How does a binder grip a surface that is part oil and part salt? On the phosphocarrier protein HPr from Actinomycetes, helices present a patch of leucine, isoleucine and alanine, bordered by charged and polar groups. Our nanobody has to cover the patch while making up for any water it strips from that border. The structures and binding effects we will see all come from computation rather than measurement.

Here is the target: MAERKVSVTSEVGLHARPAATFVQTAAKAPFDVTVAKAGGQPVNAKSILSVLALDVRQGESIVIRADGDGAEELLDQLAQIASAS

And the starting nanobody, numbered sequentially along its chain: QVQLVESGGGSVQAGGSLRLSCAASGRTSDTFLYAWFRQAPGKERENVAVIIVDDDEPYYAESVKGRFTISRDNAKNTVYLQMNSLKPEDTAVYYCAADDDGRGRGLSPKRADYWGQGTQVTVSS

Modelled complex:
């Protein structure tokens, strides 16, 4: 199992276009991908409804988890999306 | 600013269908996504479907997946929710919501850039 803790630096947080790109990227994976706000319950990263409901604001941290071939590469991509400004 | 007006609500028997419309007007060019929410009596408002303007990609809550279809007619600035195989637990006020690109504050049960007034859907057994 791979895990990545990311500080969300996007001006809009994990909302709007960054959230859509995040979900679209996660949806390509053939394995489960989860995301949680720090200290919170994980949700399905392939569901924009769940990701938006986390209500992640700029400056907050998230934890992304995946297990499968290519999970580390996926987490690198998702971390870049969440930390892009 | 964007105005959203829902229509198409009403009463139907279980197993029936309804199609809700959400007419968007005003400065809609920045709108990035549209969503449908619903609020049943005594419950919190919940997100049932989202459509992303870029690719018209739809997303659904598990409770409605396979029964509801969200779609959009860009020429009319109108978002639809086709509700099939309706159940009494689908009874709620349905709200249309939208977020703008670059200005989105978040789309959640309590937050969207724009909200409609709501339309009542009642499903009787």
């Amino acid at each position: 199992m791979a895990e990545r803790k990311v500080s969300v630096t996007s001006e809009v947080g994990l909302h709007a276009r960054p959230a859509a790109t995040f979900v679209q990227t996660a949806a390509k994976a053939p394995f489960d991908v989860t995301v949680a706000k720090a200290g919170g319950q994980p949700v399905n990263a392939k569901s924009i409804l769940s990701v938006l409901a986390l209500d992640v604001r700029q400056g907050e941290s998230i934890v992304i988890r995946a297990d499968g071939d290519g999970a580390e590469e996926l987490l690198d991509q998702l971390a870049q999306i969440a930390s892009a400004s | 600013q964007v105005q959203l007006v829902e229509s198409g609500g009403g009463s139907v028997q279980a197993g029936g269908s309804l199609r809700l419309s959400c007419a968007a007007s005003g400065r809609t060019s920045d709108t990035f996504l549209y969503a449908w929410f619903r609020q049943a009596p005594g419950k919190e408002r919940e997100n049932v479907a989202v459509i992303i303007v870029d690719d018209d990609e739809p997303y659904y809550a598990e409770s409605v997946k396979g029964r509801f279809t969200i779609s959009r007619d860009n020429a009319k600035n109108t978002v639809y929710l086709q509700m099939n195989s309706l159940k009494p637990e689908d009874t709620a006020v349905y709200y249309c919501a939208a977020d703008d690109d670059g200005r989105g504050r978040g789309l959640s049960p309590k937050r969207a850039d724009y909200w409609g007034q709501g339309t009542q859907v009642t499903v009787s057994s």

At the outset, the binder's Phe32 lies against target Ala16, Arg17 and Ala20, while its Asn47, Val50 and Tyr59 cover the patch around target Ile48 and Leu49. Binder Asp54 and Asp101 pair with target Arg17, and binder Arg111 with target Asp55. We build each mutant on the running best and judge it against that design.

Following Glu57Lys and Leu107Ile, the nanobody is predicted to bind the target more strongly. Binder position 57, in CDR2, makes no lasting contact with either charge. In CDR3, isoleucine rests against target Leu52 as leucine did, and elsewhere binder Tyr59 lets go of target Val23. These contacts do not explain the gain, and neither change can claim it alone. Both enter the running best.

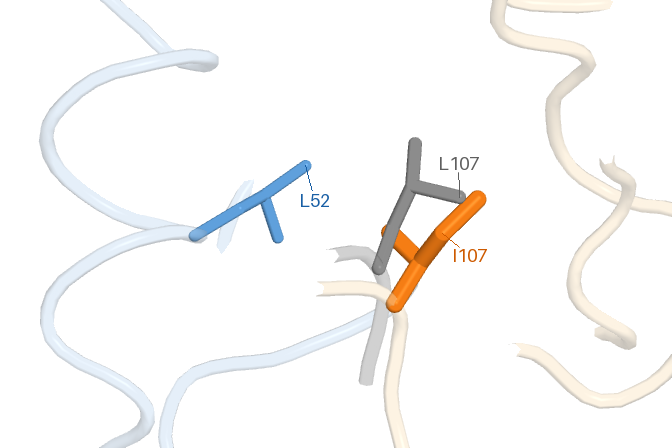
Leu107Ile beside target Leu52, with the old side chain gray, the new one orange and target residues blue. Here and below, any dashes link polar atoms that lie close in one sampled model; only those that persist from model to model count as bonds in the text.

Against the target, Arg105Gly makes for an essentially unchanged binder in the prediction. Neither residue at this CDR3 position holds on to HPr, although binder Arg111 gains a hydrogen bond to target His15. The long, charged side chain seems dispensable here, and the running best stays as it is.

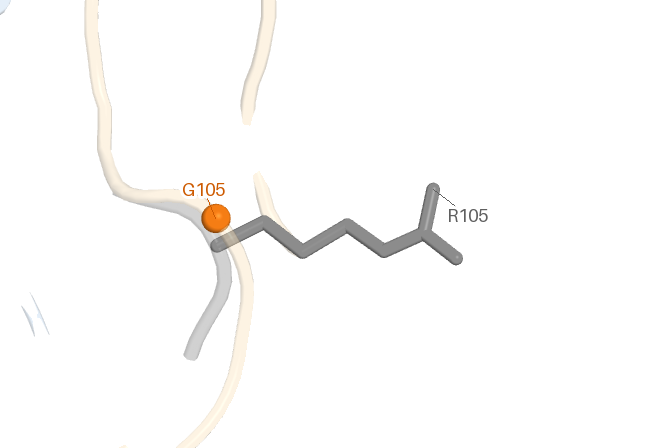
Arg105Gly, with no target residue near enough to be drawn.

For the mutant with Asp100Asn and Arg111Pro, the computed strength of binding shrinks sharply. In CDR3, Asp100 only grazed target Ala16, but Arg111 formed a salt bridge with target Asp55. The mutant cannot be placed on HPr with confidence. Proline cannot supply that bridge and also restricts the backbone, which makes it a plausible culprit, though both changes may contribute.

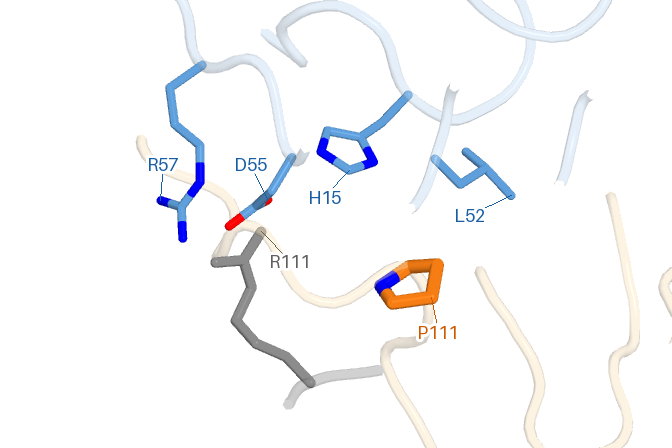
Arg111Pro laid onto the earlier design's pose, near target His15, Leu52, Asp55 and Arg57.

Predicted affinity following Tyr59Leu and Ser108Ala turns out far lower. Tyr59, in CDR2, lay against target Ile48, while Ser108, in CDR3, brushed target Leu52 and Asp55. No reliable arrangement of the complex emerges. Each change removes a hydroxyl, and leucine also gives up the flat ring, but we cannot tell which loss matters.

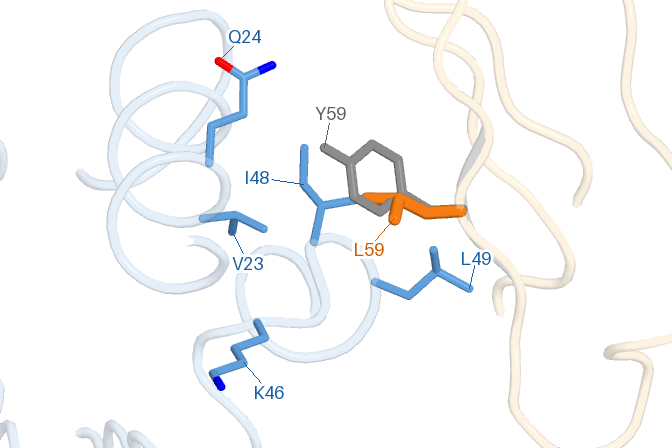
Tyr59Leu laid onto the earlier design's pose, among target Val23, Gln24, Lys46, Ile48 and Leu49.

Modelled affinity for the target after Arg111Lys is reduced. Arginine bridged to target Asp55, even with the like charge of target Arg57 nearby; lysine keeps no steady contact. Binder Ile52 and Tyr59 settle against target Ala20 and Val23, respectively, without making up the difference. Positive charge alone appears insufficient, perhaps because arginine's longer reach and broad guanidinium group suit this carboxylate better.

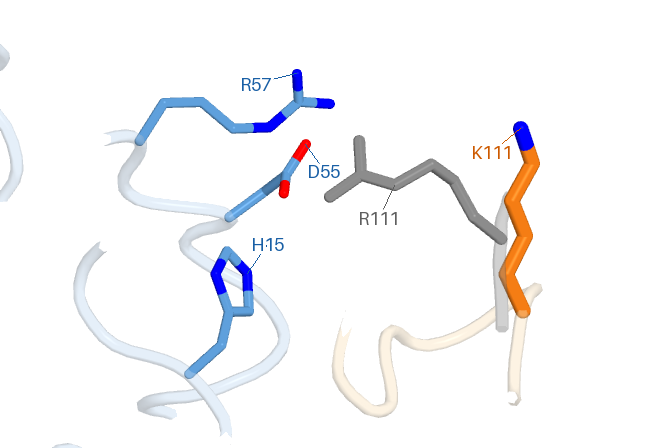
Arg111Lys with target His15, Asp55 and Arg57.

Following Asp101Gly, the nanobody is expected to bind much more strongly. This CDR3 aspartate leaned on target Arg17 and formed a salt bridge with it. Glycine merely skims target Val12 and Ala16, and binder Ile107 loses its packing against target Leu52. So why the gain? The contacts do not say. With binder Asp54 already serving that arginine, another carboxylate may cost more to dehydrate than it returns, or glycine may let the loop relax. We carry Gly101 forward.

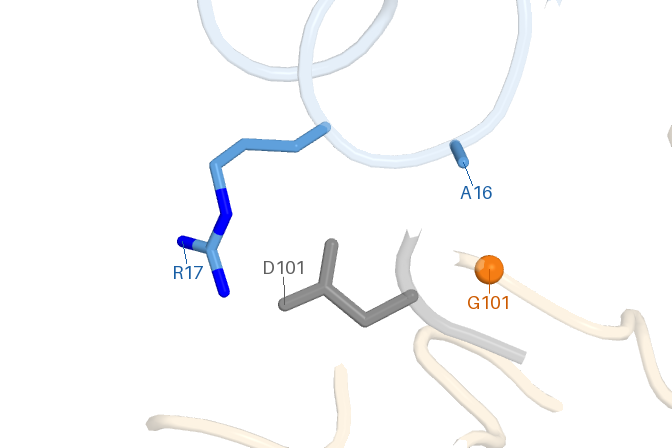
Asp101Gly beside target Ala16 and Arg17.

Against the target, Leu33Ile with Ile52Leu makes for a worse binder, by prediction. Both positions, in CDR1 and CDR2, had only glancing contacts. Now Ile33 presses against target Ala16, Ile48 and Leu52, and the binder's new Leu52 against target Ala20, Gln24 and Ile48. Binder Asp55 and Tyr59 gain contacts too, but Phe32 loses target Ala20. Filling space in one spot may dislodge a more valuable neighbor.

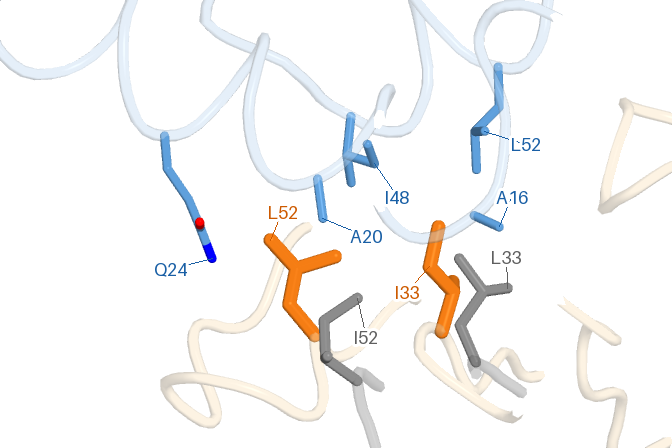
Leu33Ile and Ile52Leu among target Ala16, Ala20, Gln24, Ile48 and Leu52.

For the mutant with Phe32Val and Ser108Thr, the modelled strength of binding falls steeply. In CDR1, valine keeps target Ala16 and Arg17 but no longer reaches Ala20. Threonine sits against target Asp55 as serine did. Binder Ile52 takes up the contact with Ala20, and other CDR2 contacts appear, to no avail. The missing ring is a likely cause, although threonine's added methyl could also hurt.

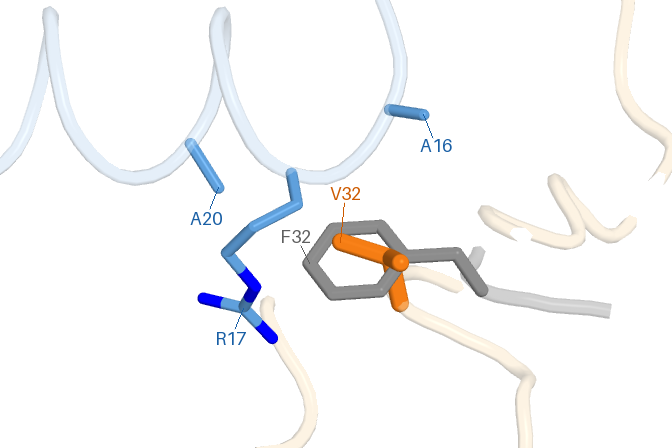
Phe32Val against target Ala16, Arg17 and Ala20.

Computed affinity following Ile52Val and Gly101Asn turns out much lower. At binder position 52, valine stays in light contact with target Ala20 and Ile48 and also brushes Gln24. Asparagine grazes target Ala16 and Arg17, where glycine grazed Val12 and Ala16. Such faint contacts explain little, but the result fits the idea that position 101 does best without a side chain. The valine may share the blame.

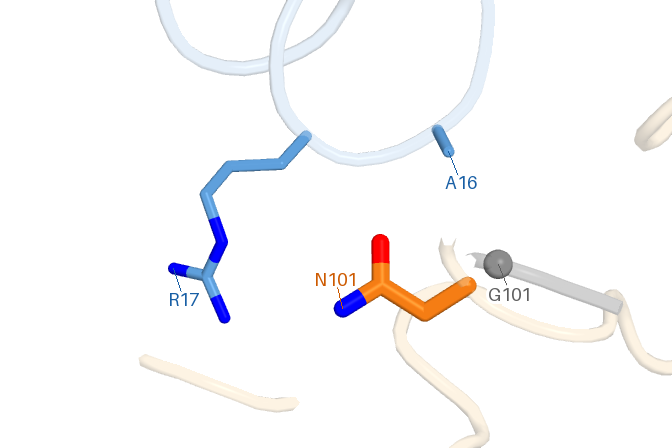
Gly101Asn beside target Ala16 and Arg17.

Predicted affinity after Arg105Phe and Ser108Arg is greatly reduced. In the running best, Arg105 now sits near the like charge of target Arg57, and Ser108 is tucked against target Asp55. An arginine at 108 might seem a natural partner for that acid, yet the model finds no trustworthy way to dock this mutant. There may be too little room for it, or the phenylalanine may disturb the loop.

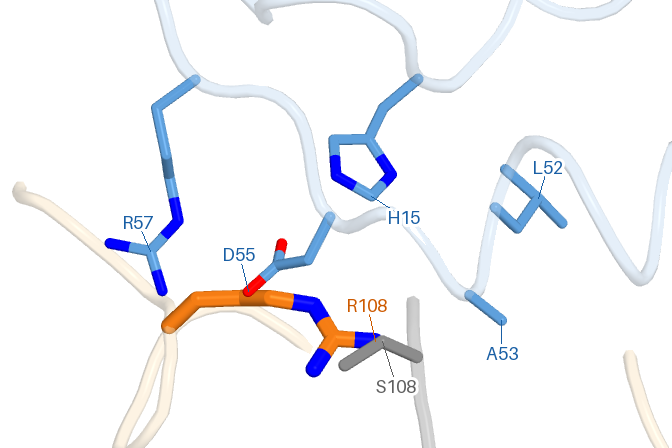
Ser108Arg laid onto the earlier design's pose, near target His15, Leu52, Ala53, Asp55 and Arg57.

Following Asp54Glu and Arg105Gly, the nanobody is modelled to bind more strongly. Glutamate, longer by a methylene, keeps the CDR2 salt bridge to target Arg17. Glycine removes the positive charge near target Arg57 and lightly meets target His15 and Asp55. Binder Tyr59 also gains a hydrogen bond to target Gln24. Arg105Gly alone made little difference earlier, but that was before Gly101, so we cannot simply credit the glutamate. Both changes join the running best.

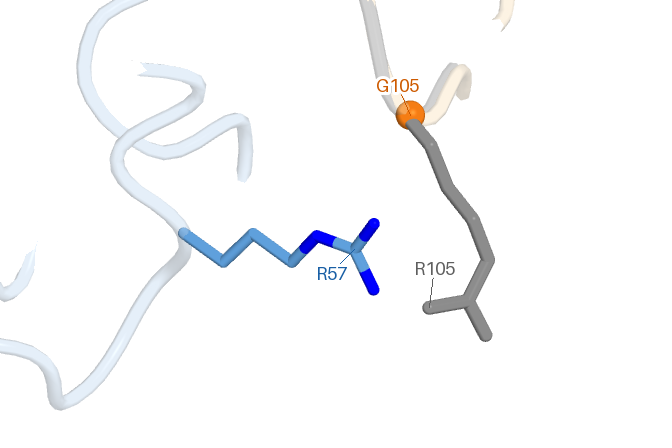
Arg105Gly near target Arg57.

Against the target, Asp99Glu with Gly104Thr makes for a far worse binder in the calculation. In CDR3, Asp99 just brushed target Ala16; glutamate lies against it and hydrogen-bonds to its backbone and to target His15. Threonine, like glycine, only skims target Val12. Binder Ile107 regains target Leu52, while Tyr59 loses its bond to target Gln24. The new bonds may not repay the burial of a charge, or the loop may need its glycine.

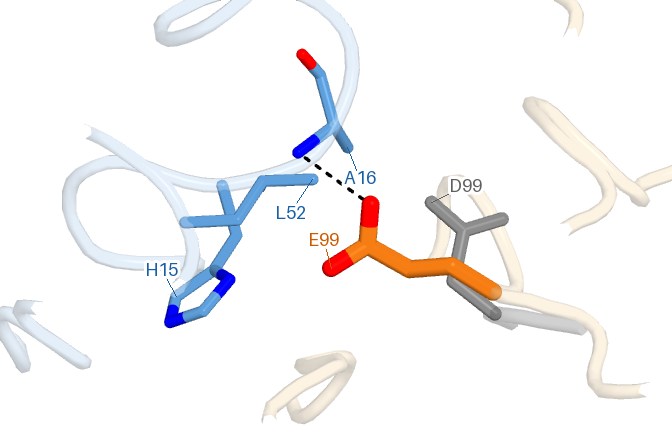
Asp99Glu with target His15, Ala16 and Leu52.

For the Tyr59Met mutant, the expected strength of binding shrinks dramatically. Methionine still rests on target Ile48, but it cannot replace the hydrogen bond to target Gln24, and renewed packing of binder Ile107 against target Leu52 does not compensate. Because this change comes alone, we can infer that hydrophobic contact is not enough here: tyrosine's rigid ring, its hydroxyl or both appear to matter.

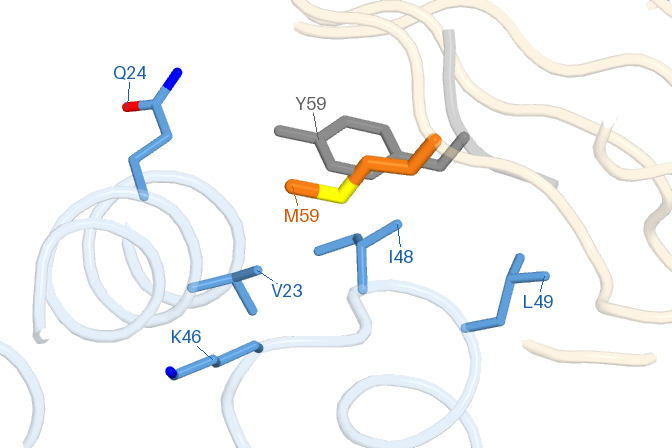
Tyr59Met among target Val23, Gln24, Lys46, Ile48 and Leu49.

Modelled affinity following Leu33Phe and Ser108Lys turns out far lower. Binder Leu33 was at the fringe of target Ile48 and Leu52, and Ser108 lay against target Asp55. With both enlarged, the position of the nanobody becomes uncertain. Crowding at either spot is plausible, and once again a long cation at 108 brings no evident reward from the neighboring acid.

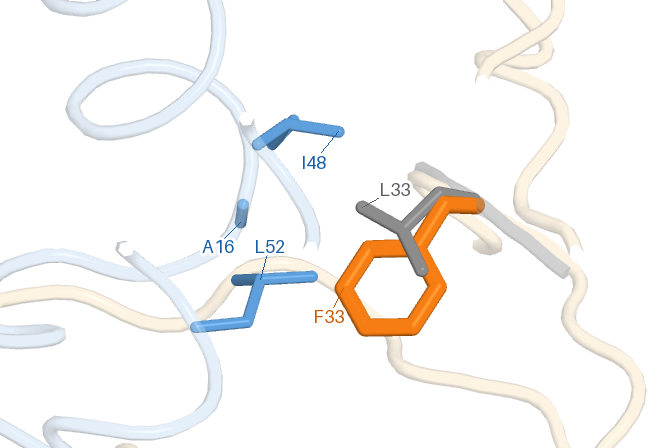
Leu33Phe laid onto the earlier design's pose, near target Ala16, Ile48 and Leu52.

Computed affinity after Phe32Tyr and Arg111Asn is severely reduced. Tyrosine keeps target Arg17 but leaves Ala16 and Ala20, whose methyl groups offer a hydroxyl no partner. Asparagine gives up the salt bridge to target Asp55 and only grazes target Arg57. Binder Glu54 and Tyr59 also lose their bonds to target Arg17 and Gln24, despite new contacts elsewhere. Either change could have unsettled the interface.

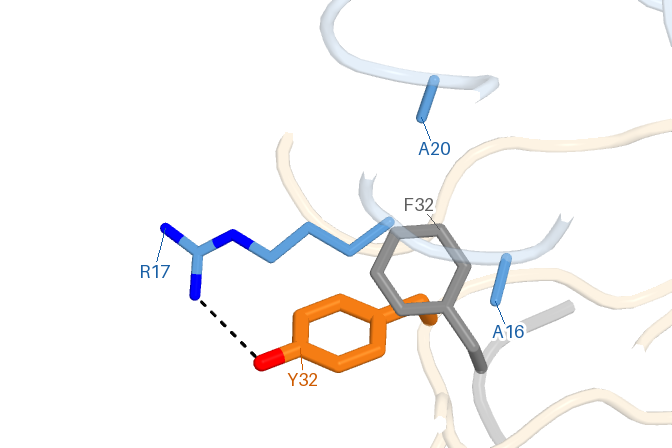
Phe32Tyr against target Ala16, Arg17 and Ala20.

Following Gly106Arg and Leu107 in place of isoleucine, that is Ile107Leu, the nanobody is predicted to bind much more weakly. Arginine at 106 brushes target His15 just as glycine did. Ile107 had a backbone hydrogen bond to that histidine, whereas leucine makes only slight contact with it and target Leu52. Binder Tyr59 loses its bond to target Gln24 as well. Since leucine has the same backbone atoms, the lost bond to His15 suggests a shift in the loop, which either change could cause.

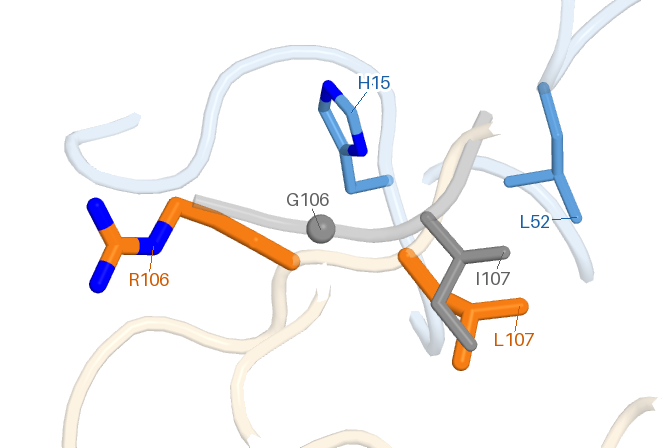
Ile107Leu and Gly106Arg beside target His15 and Leu52.

The best design overall therefore carries Asp54Glu, Glu57Lys, Asp101Gly, Arg105Gly and Leu107Ile. Its interface is modelled with confidence, and it is predicted to bind far better than the start.

Here is its sequence: QVQLVESGGGSVQAGGSLRLSCAASGRTSDTFLYAWFRQAPGKERENVAVIIVEDDKPYYAESVKGRFTISRDNAKNTVYLQMNSLKPEDTAVYYCAADDGGRGGGISPKRADYWGQGTQVTVSS

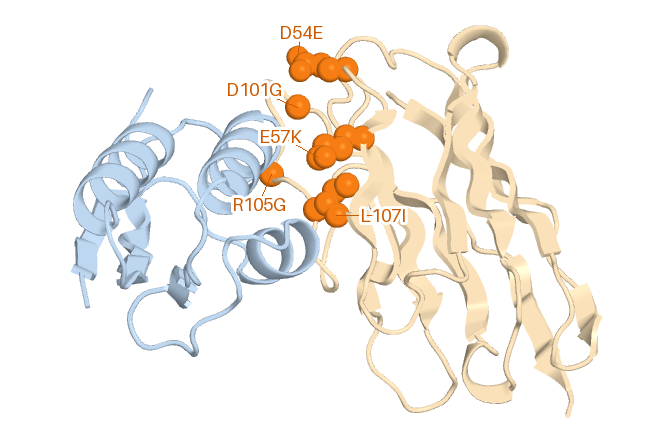
The whole final complex, with the target pale blue, the binder pale orange and side chains that differ from the start as orange spheres.

So what does HPr want? The predictions favor phenylalanine at binder position 32, across target Ala16, Arg17 and Ala20, and tyrosine at 59, joining target Ile48 to Gln24. Binder Asn47 and Val50 cover target Leu49, and Pro109 meets target Ala53, though these three were never varied. At the border, the predictions favor an acid at binder position 54 for target Arg17, and specifically arginine at 111 for target Asp55. In CDR3 they favor glycine at 101, and the best design also has glycine at 105, Ile107 with its backbone bonded to target His15, and a small serine at 108.

They argue against an extra acid at 101, lysine at 111 and an aliphatic side chain at 59. More tentatively, since those changes came in pairs, they discourage replacing Phe32 or Ser108, reshaping binder positions 33 and 52, or filling in the glycines at 104 and 106. Above all, they favor keeping the main anchors seated over adding contacts for their own sake.